Client: The target is the immunity protein Imm1 from Eubacteriales: MLVCANNGNFPANDKDELKTALNAACGEIWLGEGTDSYPCMAILCCEDGASINYFESEGGTAYVSIGDKTRHGTIDVNIDGEVYQLSRGQIVPEEKILEIAEAFMNEMKLPECVEWEKI

The starting nanobody is: QVQLQESGGGLVQAGDSLRLSCAASGRRSNIAAFGWFRQAPGKEREFVAASASKTYYADSVKGRFTISRNNAKNTVYLQMNSLKPEDTAVYYCVAIRFPVPGDISDESGYNYWGQGTQVTVSS

The two are predicted to dock like this:
């Protein structure tokens, strides 16, 4: 698997490599078998976790993570000069990021360890 | 990181057809949804159509307009048939890369906007 970010592309073939790659990655973070492959996953980091998007295929179904549904409102995050609005309810805590990413790396499908909203 | 380039606008007569195109380019141009909004002179912007996991249309254009996309070209199209003078507007191509839960017709959910293309329908 490849962790693609604004500061480079980082191979990851096990949990330790994945953790190292995620810690090194900056900006807009993408997981996949290549730079333009599907399925793929985007990790949009913020102060208290991340919003995670899963893309089944090019132009196909997309999913966004469900975190704490009791959280309301939005936050703005700046990722490599682009401002993205995230729903607070879609943010998963930092400790879940590696779990979700590892599940994706191992199975290359929508991870079951978190809830998703289909878009 | 994504740029939207519209084309295909112009002046036509009532009853004519017109096809708008919008190509997305840039680094990591994965698009979760494309859409079209329009704004007539002196009016608020309004939703026209969107292509996501399915297609959505405003009631005023349903049956006359068809949205489609070519994923290989990262391009969305709006086929506009049976045009009426009230369709006169600037048409904006819009896109979402990272969707938030919400109404697909809500303009606040779209991160990327084209500069717009003028469509004028004379009677």
């Amino acid at each position: 698997m490849l962790v693609c970010a604004n500061n480079g592309n980082f191979p990851a073939n096990d949990k330790d490599e994945l953790k190292t790659a995620l810690n090194a990655a900056c900006g807009e973070i993408w997981l996949g078998e290549g730079t333009d492959s599907y399925p793929c996953m985007a990790i949009l980091c913020c102060e208290d976790g991340a919003s995670i998007n899963y893309f089944e295929s090019e132009g196909g179904t997309a999913y966004v993570s469900i975190g704490d549904k009791t959280r309301h409102g939005t936050i703005d995050v700046n990722i490599d000069g682009e401002v993205y609005q995230l729903s607070r309810g879609q943010i998963v805590p930092e400790e879940k990021i590696l779990e979700i990413a590892e599940a994706f790396m191992n199975e290359m499908k929508l991870p079951e360890c978190v809830e998703w909203e289909k878009i | 990181q994504v740029q939207l380039q519209e084309s295909g606008g112009g002046l036509v007569q009532a009853g004519d057809s017109l096809r708008l195109s919008c190509a997305a380019s840039g680094r990591r141009s994965n698009i979760a949804a494309f859409g079209w909004f329009r704004q007539a002179p002196g009016k608020e912007r309004e939703f026209v159509a969107a292509s996501a996991s399915k297609t959505y249309y405003a009631d005023s254009v349903k049956g006359r307009f068809t949205i489609s996309r070519n994923n290989a070209k990262n391009t969305v199209y709006l086929q506009m048939n049976s045009l009426k003078p009230e369709d006169t507007a600037v048409y904006y191509c819009v896109a979402i890369r990272f969707p938030v839960p919400g109404d697909i017709s809500d303009e606040s959910g779209y991160n990327y906007w084209g500069q717009g293309t003028q469509v004028t329908v004379s009677s």

Consultant: All structures and binding effects here come from computation rather than measurement.

Client: Does V100→T make the binder less effective at binding the target?

Consultant: No, it is predicted to be more effective. In CDR3, valine only grazes the target's Q85, L86, S87 and Q90. Threonine settles against Q90, and binder N111 gains contact with target Y84. A similarly sized but more polar side chain may suit these largely polar neighbours. This candidate becomes the running best.

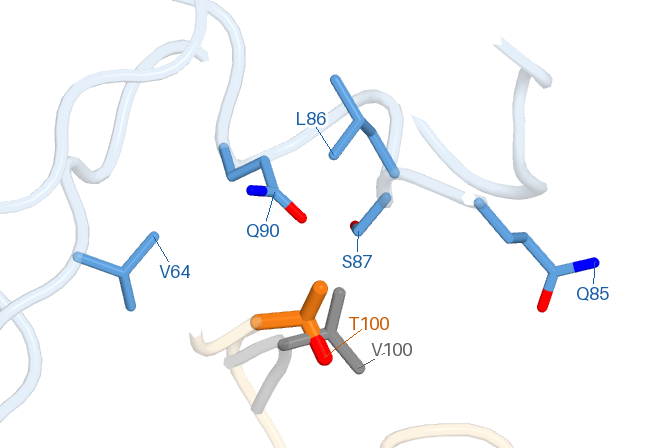
V100→T, with the old side chain gray, the new one orange, and target residues including L86, S87 and Q90 blue. The close-ups each come from a single predicted structure, whose polar contacts are dashed; the description keeps to bonds found in a majority of the models.

Client: Tell me whether the P99→A candidate gains or loses affinity.

Consultant: It loses predicted affinity, so proline stays. This CDR3 residue rests against target N53, F55 and I119. Alanine keeps the backbone hydrogen bond to N53, still touches I119 and reaches V64, but gives up the packing with N53 and F55. The ring probably both fills space and shapes the loop.

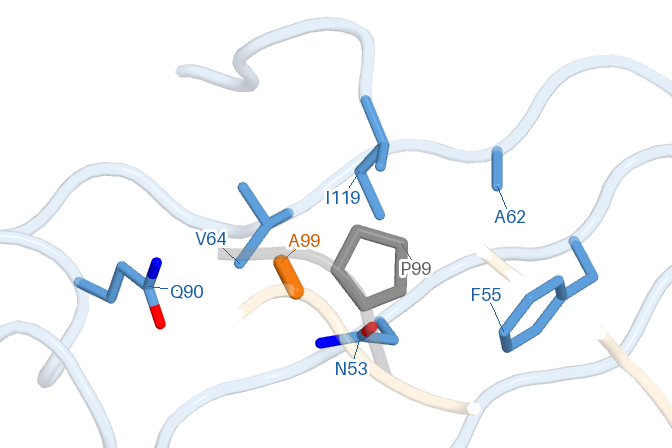
P99→A beside target N53, F55, V64 and I119.

Client: Does S53→R improve binding?

Consultant: No, it makes predicted binding far worse and is dropped. In CDR2, serine hydrogen-bonds to the backbone of target I119 through its own backbone and its hydroxyl. The arginine candidate cannot be placed reliably on the target, so crowding is only a plausible explanation.

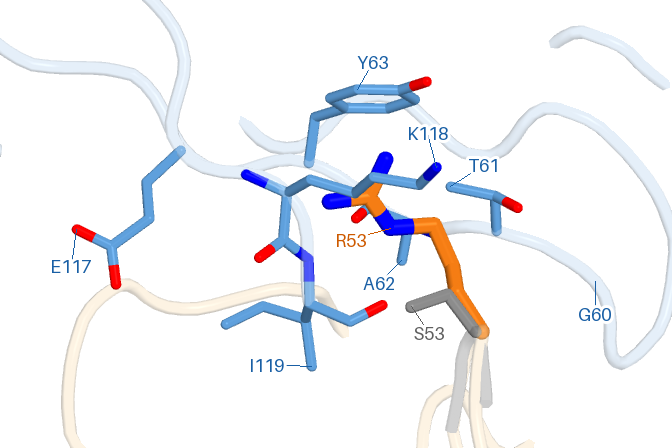
S53→R laid onto the earlier design's pose, near target T61, K118 and I119.

Client: Does S53→M leave binding unchanged?

Consultant: No, modelled binding goes down. Methionine lies against target K118 but forfeits the hydrogen bonds to I119, and a greasy contact seems a poor substitute for them. Serine stays.

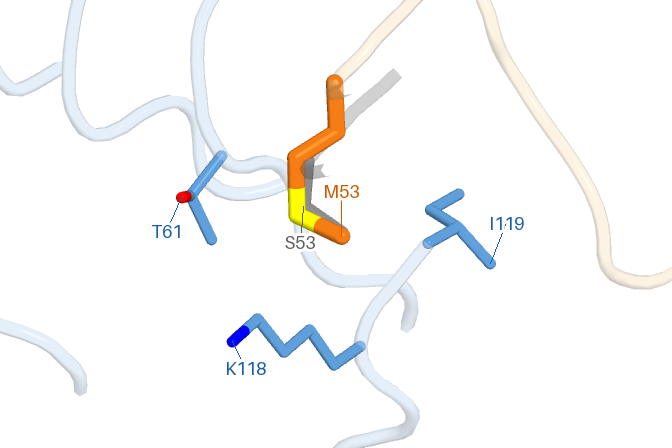
S53→M with target T61, K118 and I119.

Client: Explain what F98→V does to binding.

Consultant: It severely impairs predicted binding. This CDR3 phenylalanine nestles among target E28, W30, A42, L44, N53 and Y84. With valine, no dependable bound arrangement emerges; presumably it is too short to fill that largely hydrophobic pocket. Phenylalanine is retained.

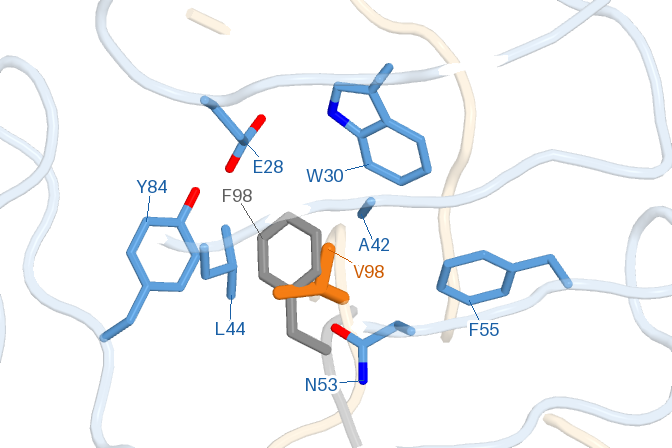
F98→V among target W30, A42, L44 and Y84.

Client: So if I introduce G102→Y, does binding go down?

Consultant: Yes, it is expected to drop, so glycine stays. The backbone of this CDR3 glycine hydrogen-bonds to target E117. Tyrosine meets target T74 instead, and binder Y112 loses its hydrogen bond to target Y84. The bulky ring may force the binder to sit differently.

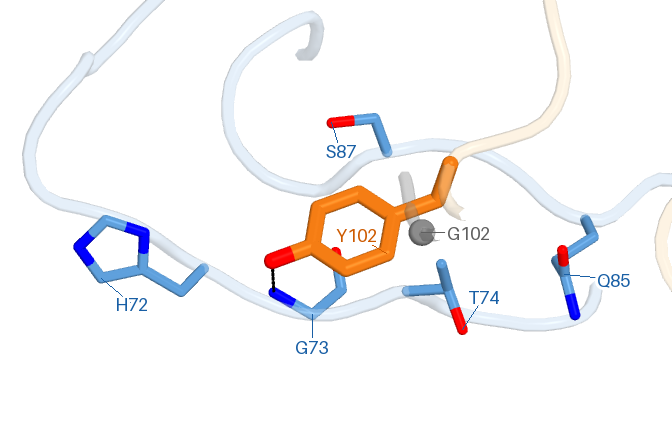
G102→Y near target T74, Q85 and S87, with the old binder laid onto the new pose.

Client: Does P101→D render the binder less effective?

Consultant: Yes, far less effective in the predictions. Proline, also in CDR3, leans on target V64 and Q90. Aspartate exchanges that for a hydrogen bond to target S87, while binder S53 loses its backbone pairing with target I119. A charged group probably replaces the nonpolar ring poorly. The running best stands.

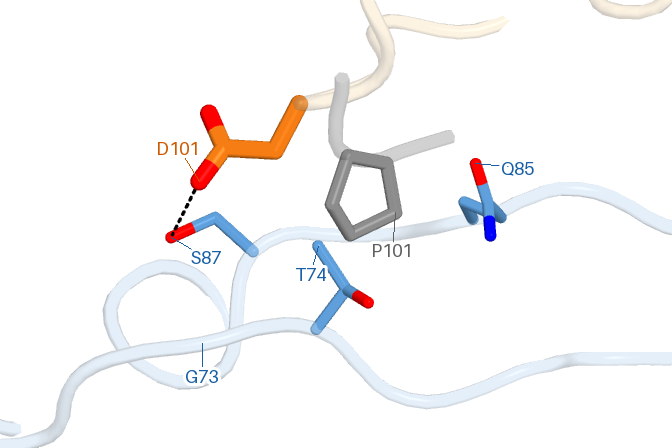
P101→D near target T74, Q85 and S87, with the old binder laid onto the new pose.

Client: Does the P101→A candidate gain or lose affinity?

Consultant: It loses computed affinity and is set aside. Alanine makes a backbone hydrogen bond to target Q90 but lacks proline's packing against V64 and Q90. Since a neutral replacement also suffers, the ring's shape or stiffness seems to matter.

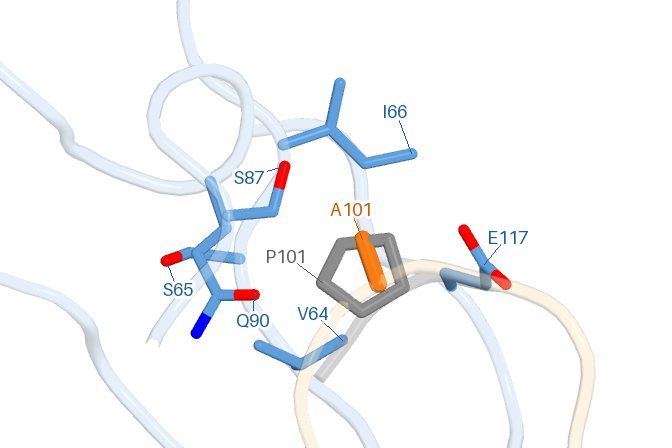
P101→A with target V64, I66 and Q90.

Client: Does N30→P improve binding?

Consultant: Yes, predicted binding improves. In CDR1, asparagine touches target W30 and hydrogen-bonds to Y38. Proline sits against the target's W30, Y38 and F55, and binder R27 gains a salt bridge to target D80, although binder F98 loses contact with target N53. Proline rings often stack well on aromatics, which may outweigh the lost hydrogen bond. The substitution joins T100 in the running best.

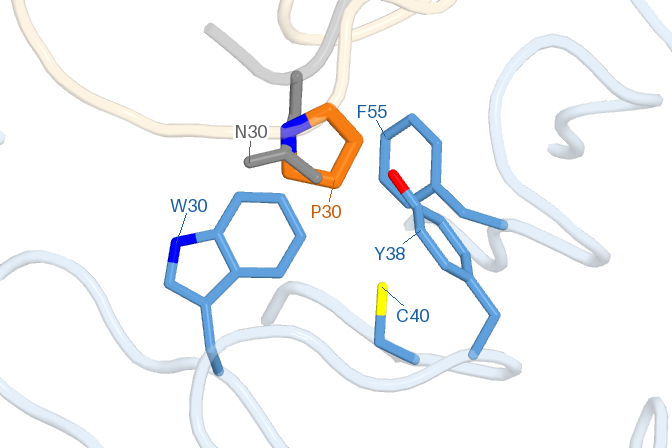
N30→P beside target W30, Y38 and F55.

Client: On this new background, does P99→A leave binding unchanged?

Consultant: No, modelled binding goes down again. Alanine keeps the backbone hydrogen bond to target N53 but trades packing there for V64, and binder S53 slips away from target T61 and K118. New contacts elsewhere apparently do not compensate, so P99 remains.

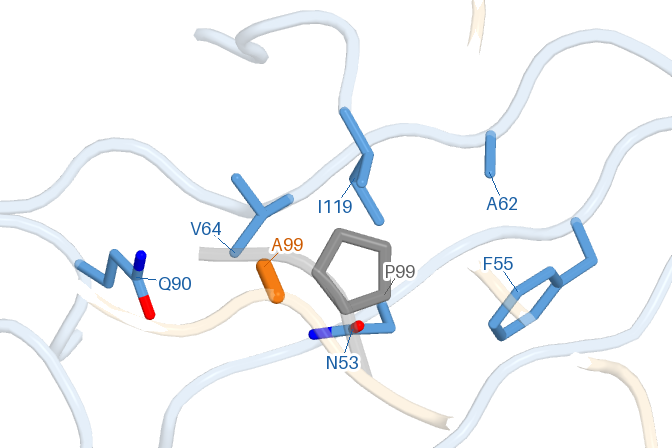
P99→A among target N53, V64 and I119.

Client: Explain what G102→Y does to binding now.

Consultant: It greatly impairs predicted binding. The hydrogen bond to target E117 disappears, tyrosine finds no lasting partner, and binder P99 loses its hold on target N53. Glycine may permit a loop shape that tyrosine cannot adopt, and it stays.

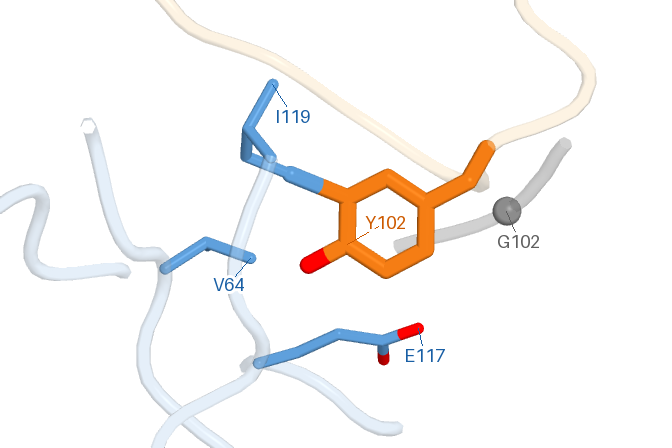
G102→Y with target V64, E117 and I119.

Client: If I introduce F98→S, does binding go down?

Consultant: Yes, it is predicted to drop sharply, so F98 is kept. As with valine, there is no trustworthy pose to inspect. A small polar side chain would likely leave the pocket around target W30, A42, L44 and Y84 empty.

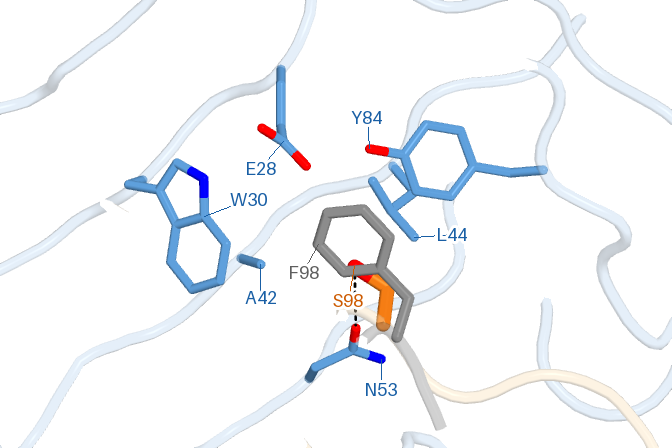
F98→S among target W30, A42, L44 and Y84.

Client: Does A32→L make the binder less effective?

Consultant: Yes, much less effective as modelled. This CDR1 alanine just brushes target F55 and A62. Leucine reaches target I119, but binder S53 loses contact with target T61 and K118, and binder Q1 stops packing against target E82. Despite some new contacts, the extra bulk appears to displace its neighbours. Alanine stays.

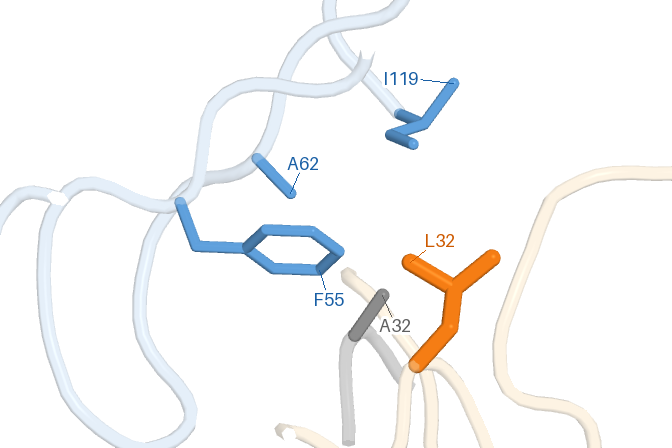
A32→L near target F55, A62 and I119.

Client: Tell me whether S53→L gains or loses affinity.

Consultant: It loses a great deal of predicted affinity and is discarded. Leucine touches target K118 and I119 without serine's hydrogen bonds, and binder P99 lets go of target N53. Together with arginine and methionine, this suggests that the site needs a small hydrogen-bonding residue.

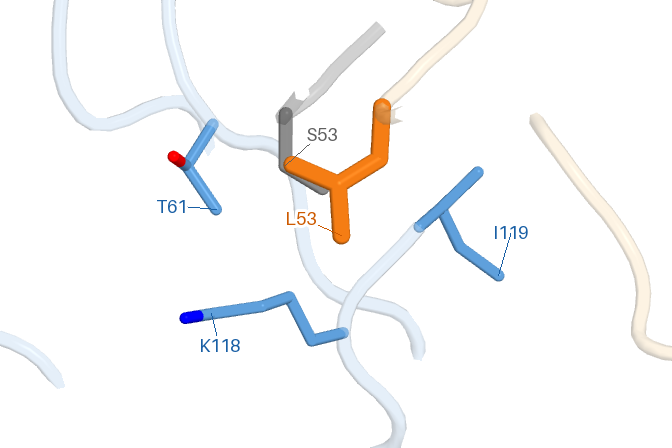
S53→L with target T61, K118 and I119.

Client: Does A52→Q improve binding?

Consultant: No, it makes computed binding worse. In CDR2, alanine lightly touches target I119, and glutamine presses more fully against it. However, binder R27 loses its salt bridge to target D80, and binder S53 its contact with target T61. Other contacts form, so the cause is unclear. A52 remains.

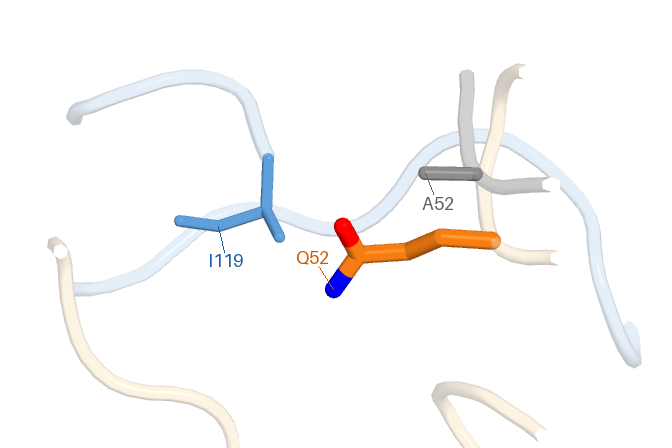
A52→Q beside target I119.

Client: Does R97→K leave binding unchanged?

Consultant: No, predicted binding goes up. In CDR3, arginine forms a salt bridge with target E28 and a hydrogen bond to Y84. Lysine keeps only the salt bridge, so the contacts do not explain the gain. The substitution is carried forward.

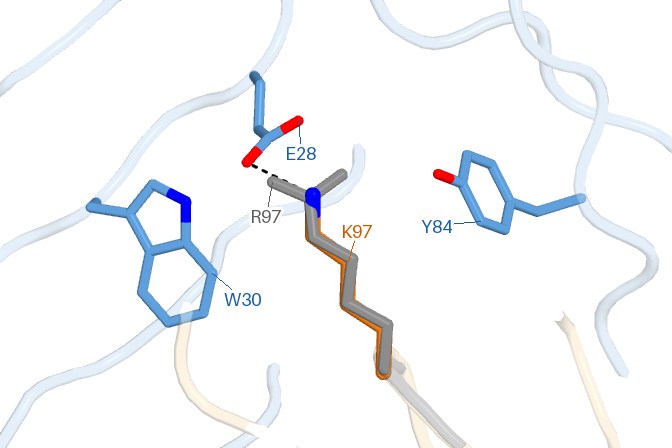
R97→K with target E28, W30 and Y84.

Client: Which candidate is best overall?

Consultant: The one combining N30→P, R97→K and V100→T. It is predicted to bind far better than the starting nanobody, with a confidently modelled interface: QVQLQESGGGLVQAGDSLRLSCAASGRRSPIAAFGWFRQAPGKEREFVAASASKTYYADSVKGRFTISRNNAKNTVYLQMNSLKPEDTAVYYCVAIKFPTPGDISDESGYNYWGQGTQVTVSS

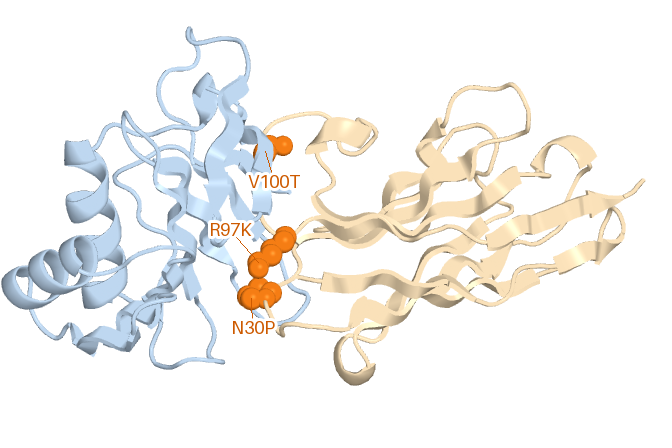
The whole final complex, with the target pale blue, the binder pale orange, and the side chains from N30→P, R97→K and V100→T as orange spheres.

Client: What does this target want from a binder?

Consultant: The predictions favor an interface centred on CDR3. That means a large aromatic at binder position 98 for the pocket lined by target W30, A42, L44 and Y84, prolines at 99 and 101, and glycine at 102 for the backbone hydrogen bond to target E117. They prefer lysine at 97, opposite target E28, and threonine at 100, against target L86 and Q90.

Beyond CDR3, they favor proline at 30 against the aromatic patch of target W30, Y38 and F55, serine at 53 bonding to the backbone of target I119, and small alanines at 32 and 52. They argue against shrinking binder F98, replacing the prolines at 99 and 101, or adding bulk at 32, 52, 53 or 102, even where the larger side chain makes a new contact.